# A minibinder on the strand edge of a bacterial universal stress protein

The edge of a β-sheet poses a mixed chemical problem. Its backbone amides and carbonyls need hydrogen-bond partners in a strict geometry, while the side chains around it need a surface of matching shape and polarity. On this target, a bacterial universal stress protein, the site was the C-terminal strand, the loop leading into it and the neighbouring helices. All structures and binding effects described here were predicted by computation, and none is an experimental finding.

Target sequence: MKKILVATDFSGPSVEAVRYALKFAAQFEAQLLLLHVLHDPAEAPGFYSSKKAGKKVLRNMEEAASEMMNEFVGKHFKDFKKVVAKIIPGLPAEEIVRLAEKEKAEMIVIGTRGHSGLKRLMIGSVTDRVIREASCPVLTVS

Starting binder, 64 residues: MHSSEFLMAIPTPNGILQLDKHTDEDGRIYYVLYSLDPETGKAKAFLHFKEKDLEYILDLFKKN

Co-folded model of the target and the binder:
Amino acid sequence: MKKILVATDFSGPSVEAVRYALKFAAQFEAQLLLLHVLHDPAEAPGFYSSKKAGKKVLRNMEEAASEMMNEFVGKHFKDFKKVVAKIIPGLPAEEIVRLAEKEKAEMIVIGTRGHSGLKRLMIGSVTDRVIREASCPVLTVS
Amino acid sequence: MHSSEFLMAIPTPNGILQLDKHTDEDGRIYYVLYSLDPETGKAKAFLHFKEKDLEYILDLFKKN
């Protein structure tokens, strides 16, 4: 096992998914891809009033997510250097599966809870779709 | 109808590895491997995979 993809929304529950991914990456001496999928600002109120304003808001969101990612990596990956962090705008299930295929990840790790505090993160949509569509094993962490 | 079938349990120093076979409503077969906490009898992490990966996953966890 050479490459493991883990998705995070920076929430406390997603930290458990990262901890499991770190255990496997250390055990198998694998590279870890840390992915955050950024919400598409085109669905936010007011962004359709100007394409130029929408691009500026997306850049600001990407910059904010980049700062959060840098802090997250500094906190949780200080003793593990084989990590590559990526921020990709789009739909979570689509971008998770697409990146896993592009990078030839041999495992996907995702949490079943997110910021909303639901018992399971996107159980009927994101998690199920990733399990069905991924070409590699999927570890779900609750 | 979604069904599940117990295939095996493997005792380890950190708990029990359990493997289940699932058949979804579309007749698709997939497997779930998980570790049961010996103190609570519950699992927090579930590895989902397809039949093509079954031997690879089992060999991986037998060696580690």

In the starting model, the binder's fourth strand paired with the target's edge: binder Lys44, Phe46 and His48 made backbone hydrogen bonds with target Ser142, Thr140 and Val138, respectively. The binder's helix lay across target Pro137, Phe24 and Phe28. Each mutant was made from, and compared with, the best design so far, called the parent.

## The paired strand and its flanks

The predicted outcome of Phe49His was a large loss of binding. Binder Phe49, at the end of the fourth strand, had rested on target Pro137, and with histidine there the binder could not be placed reliably. A proline ring offers a nonpolar surface, so the more polar imidazole was probably a poor cover for it.

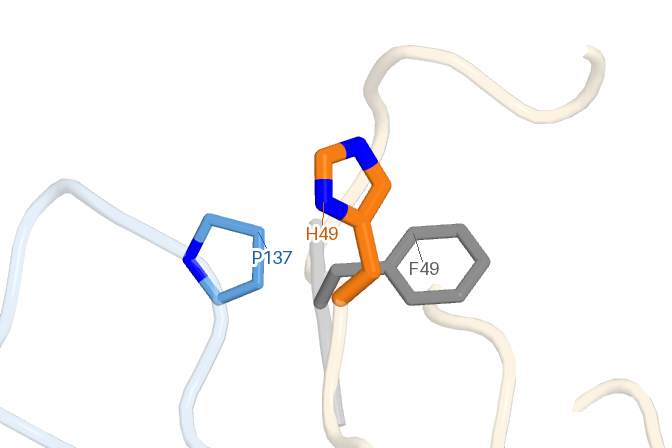
Phe49His beside target Pro137, with the old side chain in gray, the new one in orange and the target in blue. Throughout, dashed lines are the polar contacts of just the one model drawn; some don't hold up in repeat predictions, and the text doesn't count them.

Once Leu47Phe was in the sequence, predicted affinity was lower. From the middle of the strand, leucine had contacted target Pro137 and Leu139. Phenylalanine kept Leu139 and reached target Phe24 and Met107, but it left Pro137, and binder Ala45 lost its own contact with Leu139. The larger ring seemed to gain its new neighbours at the expense of the fit along the strand.

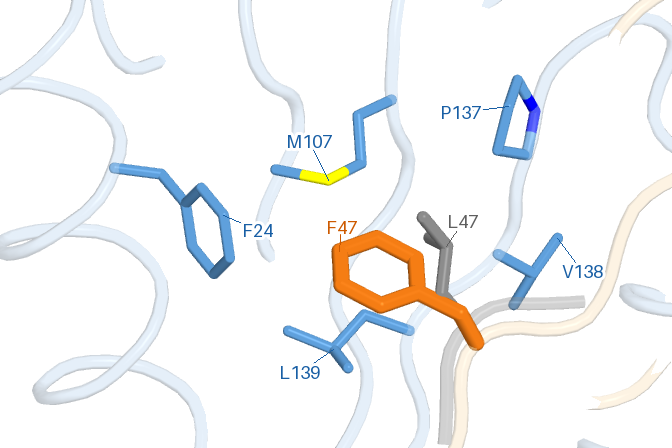
Leu47Phe among target Phe24, Met107, Pro137, Val138 and Leu139.

Lys44Gln, Ala45Ser and Phe46Asn together rendered the modelled binder far less potent at binding than the parent. In the loop before the strand, residue 44 lost its hydrogen bonds to target Ser142 and only grazed the surface. Ser45 kept alanine's contacts with target Tyr20 and Leu139 and added Val141, while Asn46 preserved the bonding to target Thr140. Fraying at this end of the pairing, or a hydroxyl among nonpolar neighbours, could have contributed, but no replacement was tested alone.

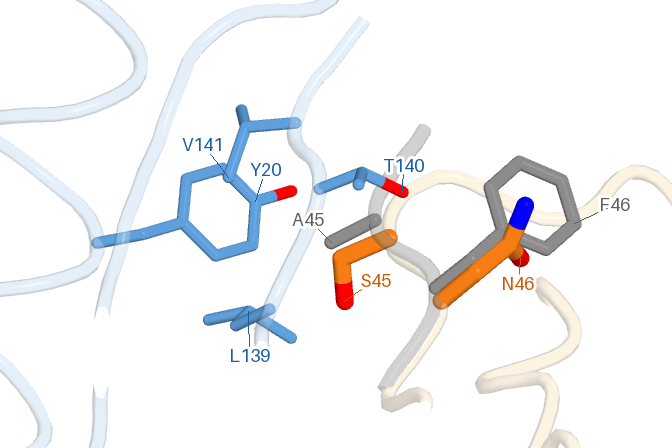
Ala45Ser and Phe46Asn with target Tyr20, Leu139, Thr140 and Val141.

Set against the parent, the His48Thr mutant was predicted to bind more weakly. Threonine kept the backbone pairing with target Val138 and the contact with Ile131, but lost histidine's packing and hydrogen bond with Thr140. Binder Phe46 traded a hydrogen bond to Thr140 for packing, Ala45 shifted from target Leu139 to Val141, and Lys50 released target Arg132. Threonine generally suits strands, but here it was probably too short to take over histidine's role.

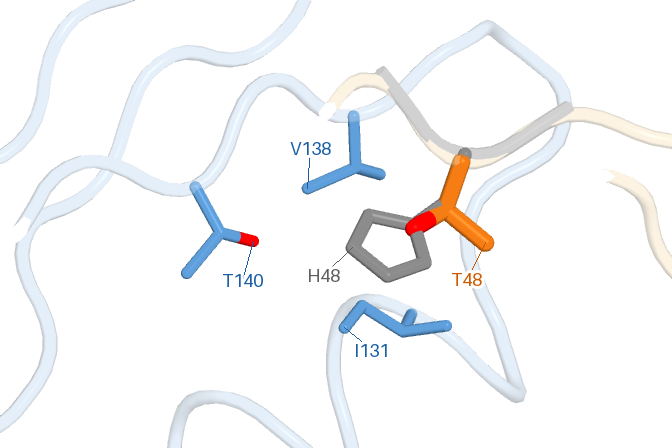
His48Thr with target Ile131, Val138 and Thr140.

Under Phe46Ile, Lys50Asn and Phe61Tyr, computed binding was much worse. In the parent, Phe46 had paired with target Thr140, the loop residue Lys50 had bonded to the backbone of target Arg132 and Ala134, and Phe61 in the helix had touched target Phe24. The mutant gave no dependable model of the complex, so the loss could not be traced to any one of these regions.

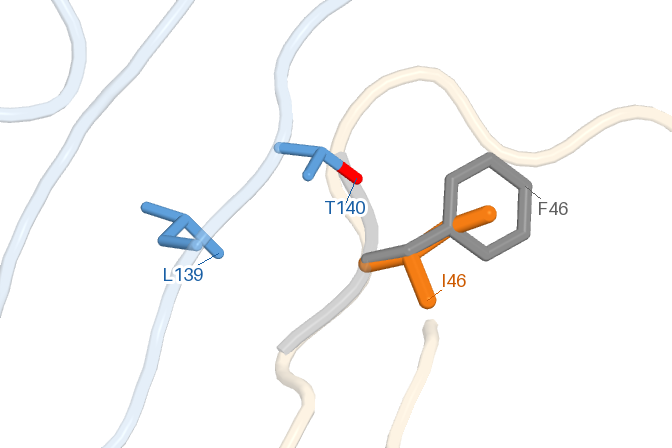
Phe46Ile beside target Leu139 and Thr140.

## The helix and the turn leading into it

The binder with Leu47Ile, Asp53Glu and Leu60Met was a weaker predicted hit than the parent. In the helix, Glu53 kept aspartate's contact with target Pro137 and added packing and a hydrogen bond at Cys136, while Met60 spread from target Phe28 to Met1, Phe24 and Met107 as well. On the strand, however, Ile47 left target Pro137 and Leu139 for Phe24. Binder Ala45, Lys52 and Phe61 also lost their respective contacts with target Leu139, Ser135 and Phe24. As with Leu47Phe, a wider reach apparently failed to compensate for disturbed strand packing, although isoleucine's share was not isolated.

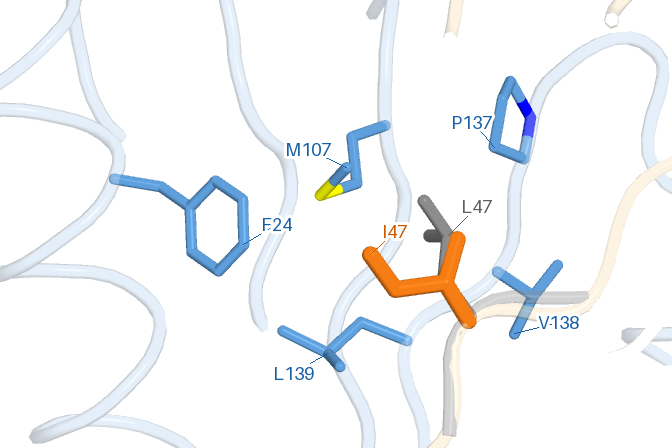
Leu47Ile among target Phe24, Met107, Pro137, Val138 and Leu139.

The computed outcome of Lys50His was a loss of binding. Lysine had hydrogen-bonded to the backbone of target Arg132 and Ala134, where a target helix ends, whereas histidine only brushed Ala134. Binder Tyr56 gained a hydrogen bond to target Glu106, and Phe61 came away from target Phe24. The free carbonyls at a helix end suit a positively charged donor, and histidine, shorter and mostly neutral, probably served them less well.

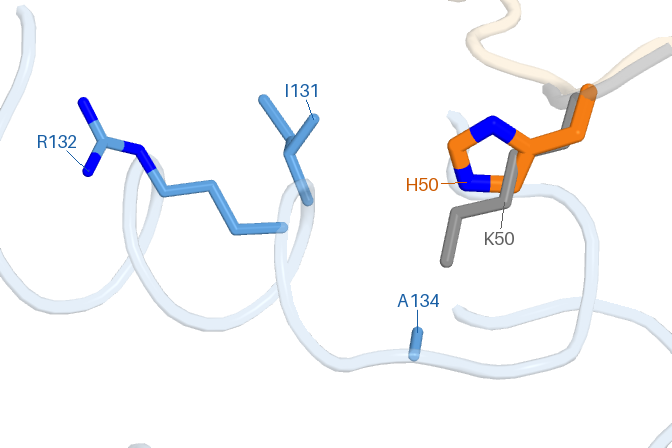
Lys50His near target Ile131, Arg132 and Ala134.

With Asp53Asn in the sequence, predicted affinity was higher, and this mutant became the parent. Residue 53 lay against target Pro137 both before and after. Nearby, binder Tyr56 gained a hydrogen bond to target Glu106, and Lys52 exchanged its bond to the backbone of target Ser135 for packing. Asparagine has nearly the shape of aspartate without the charge, so it may have been cheaper to shield from water beside the proline. The Tyr56 bond alone did not ensure a gain, since it had also appeared with Lys50His.

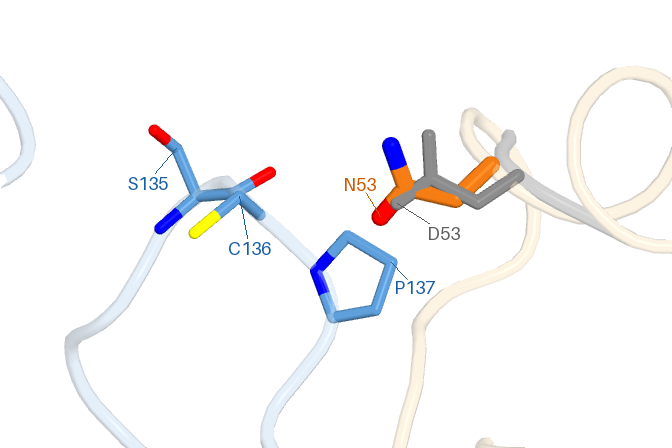
Asp53Asn with target Ser135, Cys136 and Pro137.

Phe49Ser, Tyr56His and Asn64Met were predicted to render the binder far less potent at binding than the new parent. Ser49 still touched target Pro137, but binder Asn53 and Ile57 no longer did, and Lys52 left target Ser135. His56 lost the bond to target Glu106. The terminal residue 64 moved from target Gln27 and Phe28 to Tyr20 and Phe24, while binder Leu60 picked up target Gln27 and Phe61 picked up Leu139. The pattern suggested that the combined replacements had shifted the helix and partly uncovered the proline.

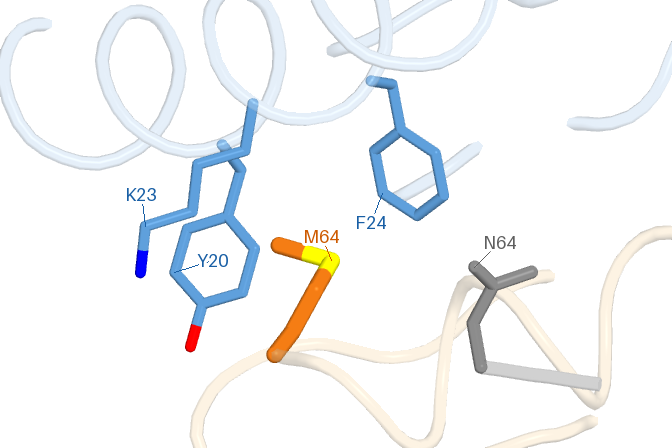
Asn64Met with target Tyr20, Lys23 and Phe24, the old binder superimposed on the new pose.

Compared with the parent, the Phe49Lys mutant was expected to bind far more weakly. Phenylalanine had covered target Pro137, and no trustworthy placement of the binder emerged with lysine. The result agreed with the histidine and serine mutants in suggesting that this position tolerated polar or charged side chains poorly.

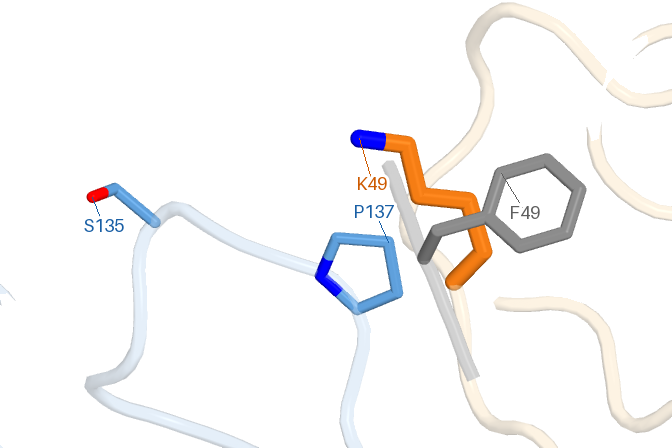
Phe49Lys near target Ser135 and Pro137.

Under Lys52Met, Tyr56His and Asn64Asp, modelled binding was worse. Lys52 had leaned on target Ser135 and Tyr56 had bonded to target Glu106, but neither new helix residue held a lasting contact. Asp64 merely skimmed target Gln27, where asparagine had bonded through its backbone and also touched Phe28. All three positions gave something up, so the loss may have been shared.

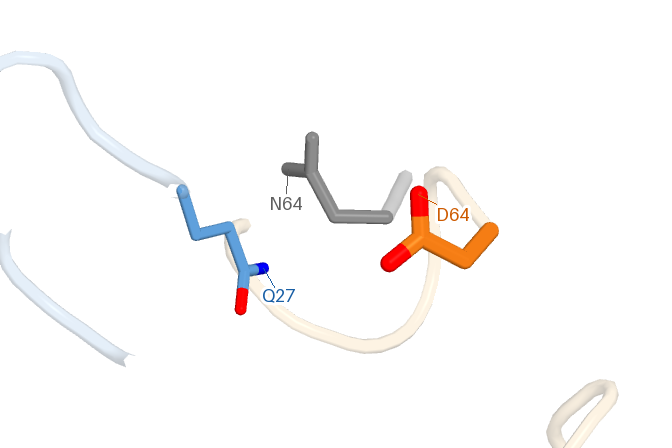
Asn64Asp beside target Gln27, the old binder superimposed on the new pose.

## The paired strand and the scaffold around it

The binder with Ser3Thr, Asn14Arg and Phe49Met was a stronger predicted hit than the parent, and all three replacements were carried forward alongside Asp53Asn. Residue 3, in the first strand, made no persistent target contact in either form. Arg14 reached from a loop to target Gln27, which asparagine had not, and Met49 kept the contact with target Pro137. Binder Leu47 added packing on target Val138, and Asn53 and Tyr56 bonded to the backbones of target Ser135 and Met1, respectively, while Lys52 left Ser135.

Methionine's acceptance suggested that position 49 needed a nonpolar side chain more than an aromatic one. Whether the gain came from its flexibility, from the arginine or from the combination remained unresolved.

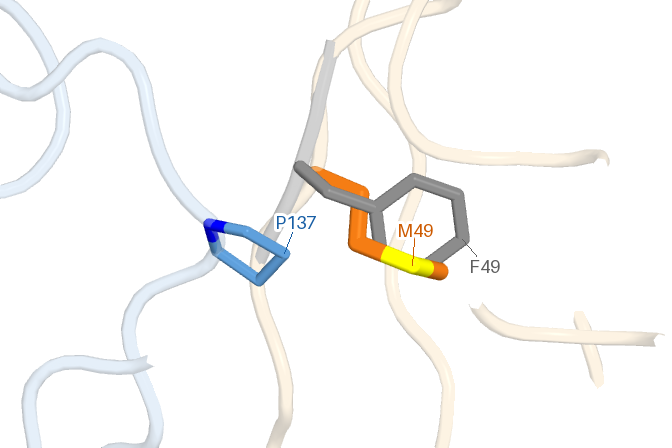
Phe49Met against target Pro137.

The predicted outcome of His48Phe, Lys50Gly and Phe61Gln was a large loss of binding. His48 had engaged target Ile131, Val138 and Thr140, Lys50 the backbone of target Arg132 and Ala134, and Phe61 the rings of target Phe24 and Phe28. The mutant complex was too uncertain to read contacts from. Removing side-chain hydrogen bonding at 48 and 50 together with aromatic packing at 61 plausibly weakened several anchors at once.

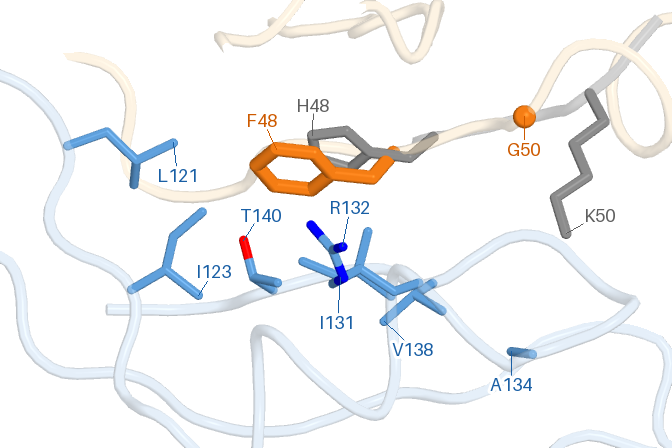
His48Phe and Lys50Gly with target residues including Ile131, Arg132, Ala134, Val138 and Thr140.

Once Phe46Ile, Leu47Met and Lys50Phe were in the sequence, computed affinity was much lower. In the parent, Phe46 paired with target Thr140, and Leu47 sat among target Met107, Pro137, Val138 and Leu139. No reliable binding mode was found for the mutant. A phenyl ring cannot donate lysine's hydrogen bonds to the target helix end, which offered one explanation, although the strand replacements could also have mattered.

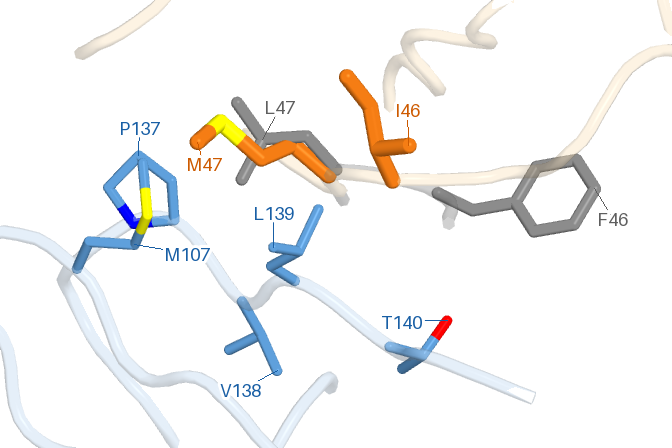
Leu47Met and Phe46Ile with target Met107 and Pro137 through Thr140, the mutant superimposed on the earlier design's pose.

Ser4Ala left the modelled binder about as potent at binding as the parent, and it was not retained. Neither side chain at this first-strand position made a stable target contact, so the hydroxyl appeared to matter little for binding.

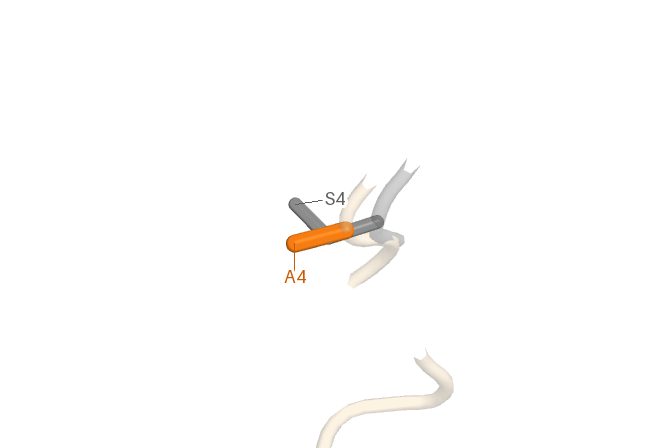
Ser4Ala, with no target residue near enough to draw.

Set side by side, the Ile29Val mutant and the parent were predicted to bind about equally, and the parent was kept. This third-strand position had no sustained contact with the target before or after, and the scaffold seemed to tolerate a side chain one carbon smaller.

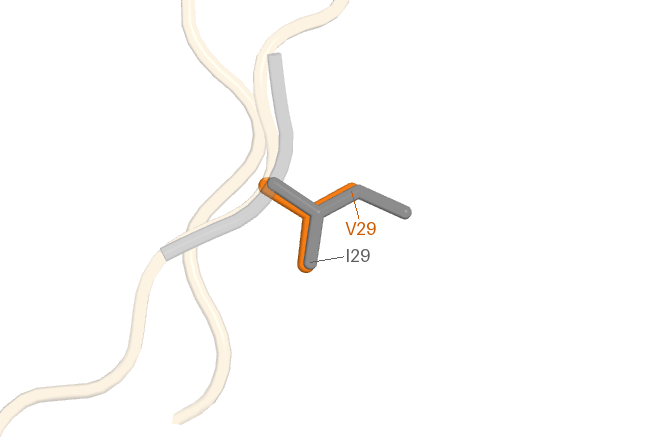
Ile29Val, with no target residue close enough to appear.

Under Lys44Ala, Phe46Tyr and Leu47Met, predicted binding was worse. Ala44 and Tyr46 preserved the backbone bonds to target Ser142 and Thr140, Tyr46 added a contact with target His115, and binder Lys52 returned to target Ser135. Met47 kept target Pro137 and Leu139 but lost Met107 and Val138. A poorer fit at 47 would agree with the other replacements there, though this mutant did not isolate it.

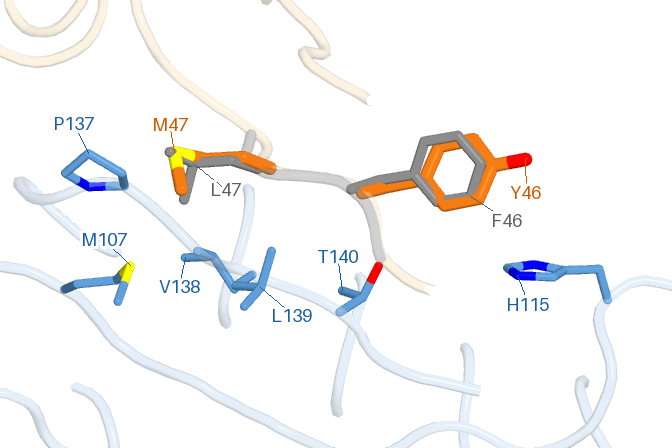
Leu47Met and Phe46Tyr with target Met107, His115 and Pro137 through Thr140.

## The interface as a whole

The best design carried Ser3Thr, Asn14Arg, Phe49Met and Asp53Asn. It was predicted to bind far better than the starting binder, and its interface was modelled with confidence.

Final binder: MHTSEFLMAIPTPRGILQLDKHTDEDGRIYYVLYSLDPETGKAKAFLHMKEKNLEYILDLFKKN

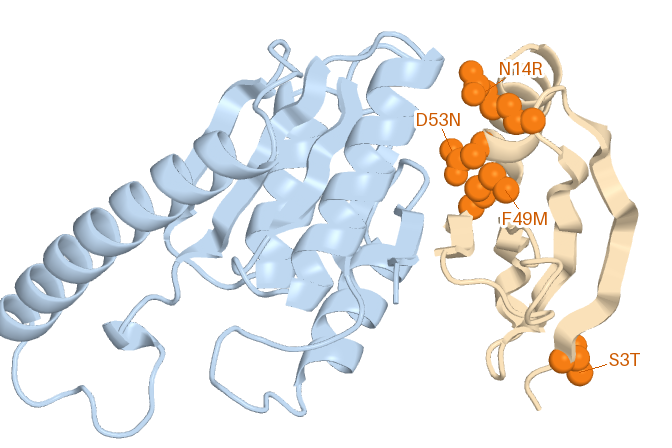
The final complex, with the target in pale blue, the binder in pale orange and the side chains that differ from the start as orange spheres.

The predictions favored a binder that extended the target's sheet through the backbones of residues 44, 46 and 48 and covered the adjacent nonpolar surface. On the strand, they favored leucine at 47 over target Pro137 and Leu139, histidine at 48 against target Ile131 and Thr140, and a sizeable nonpolar residue at 49, methionine or phenylalanine, on the proline. Beyond it, they preferred lysine at 50 for the target's helix-end carbonyls and neutral asparagine over aspartate at 53.

The best model also had binder Ala45 on target Tyr20, Ile57 on Pro137, Tyr56 bonded to Glu106, Leu60 and Phe61 over the patch formed by Phe24 and Phe28, and Arg14 and Asn64 at Gln27. None of these binder positions was varied alone, so their requirements were less certain.

The predictions argued against polarity or charge at 49, a bulkier or differently shaped side chain at 47, a short one at 48, and loss of the long donor at 50. New contacts at the rim were no guarantee of better predicted binding when packing around target Pro137 and Leu139 was lost with them.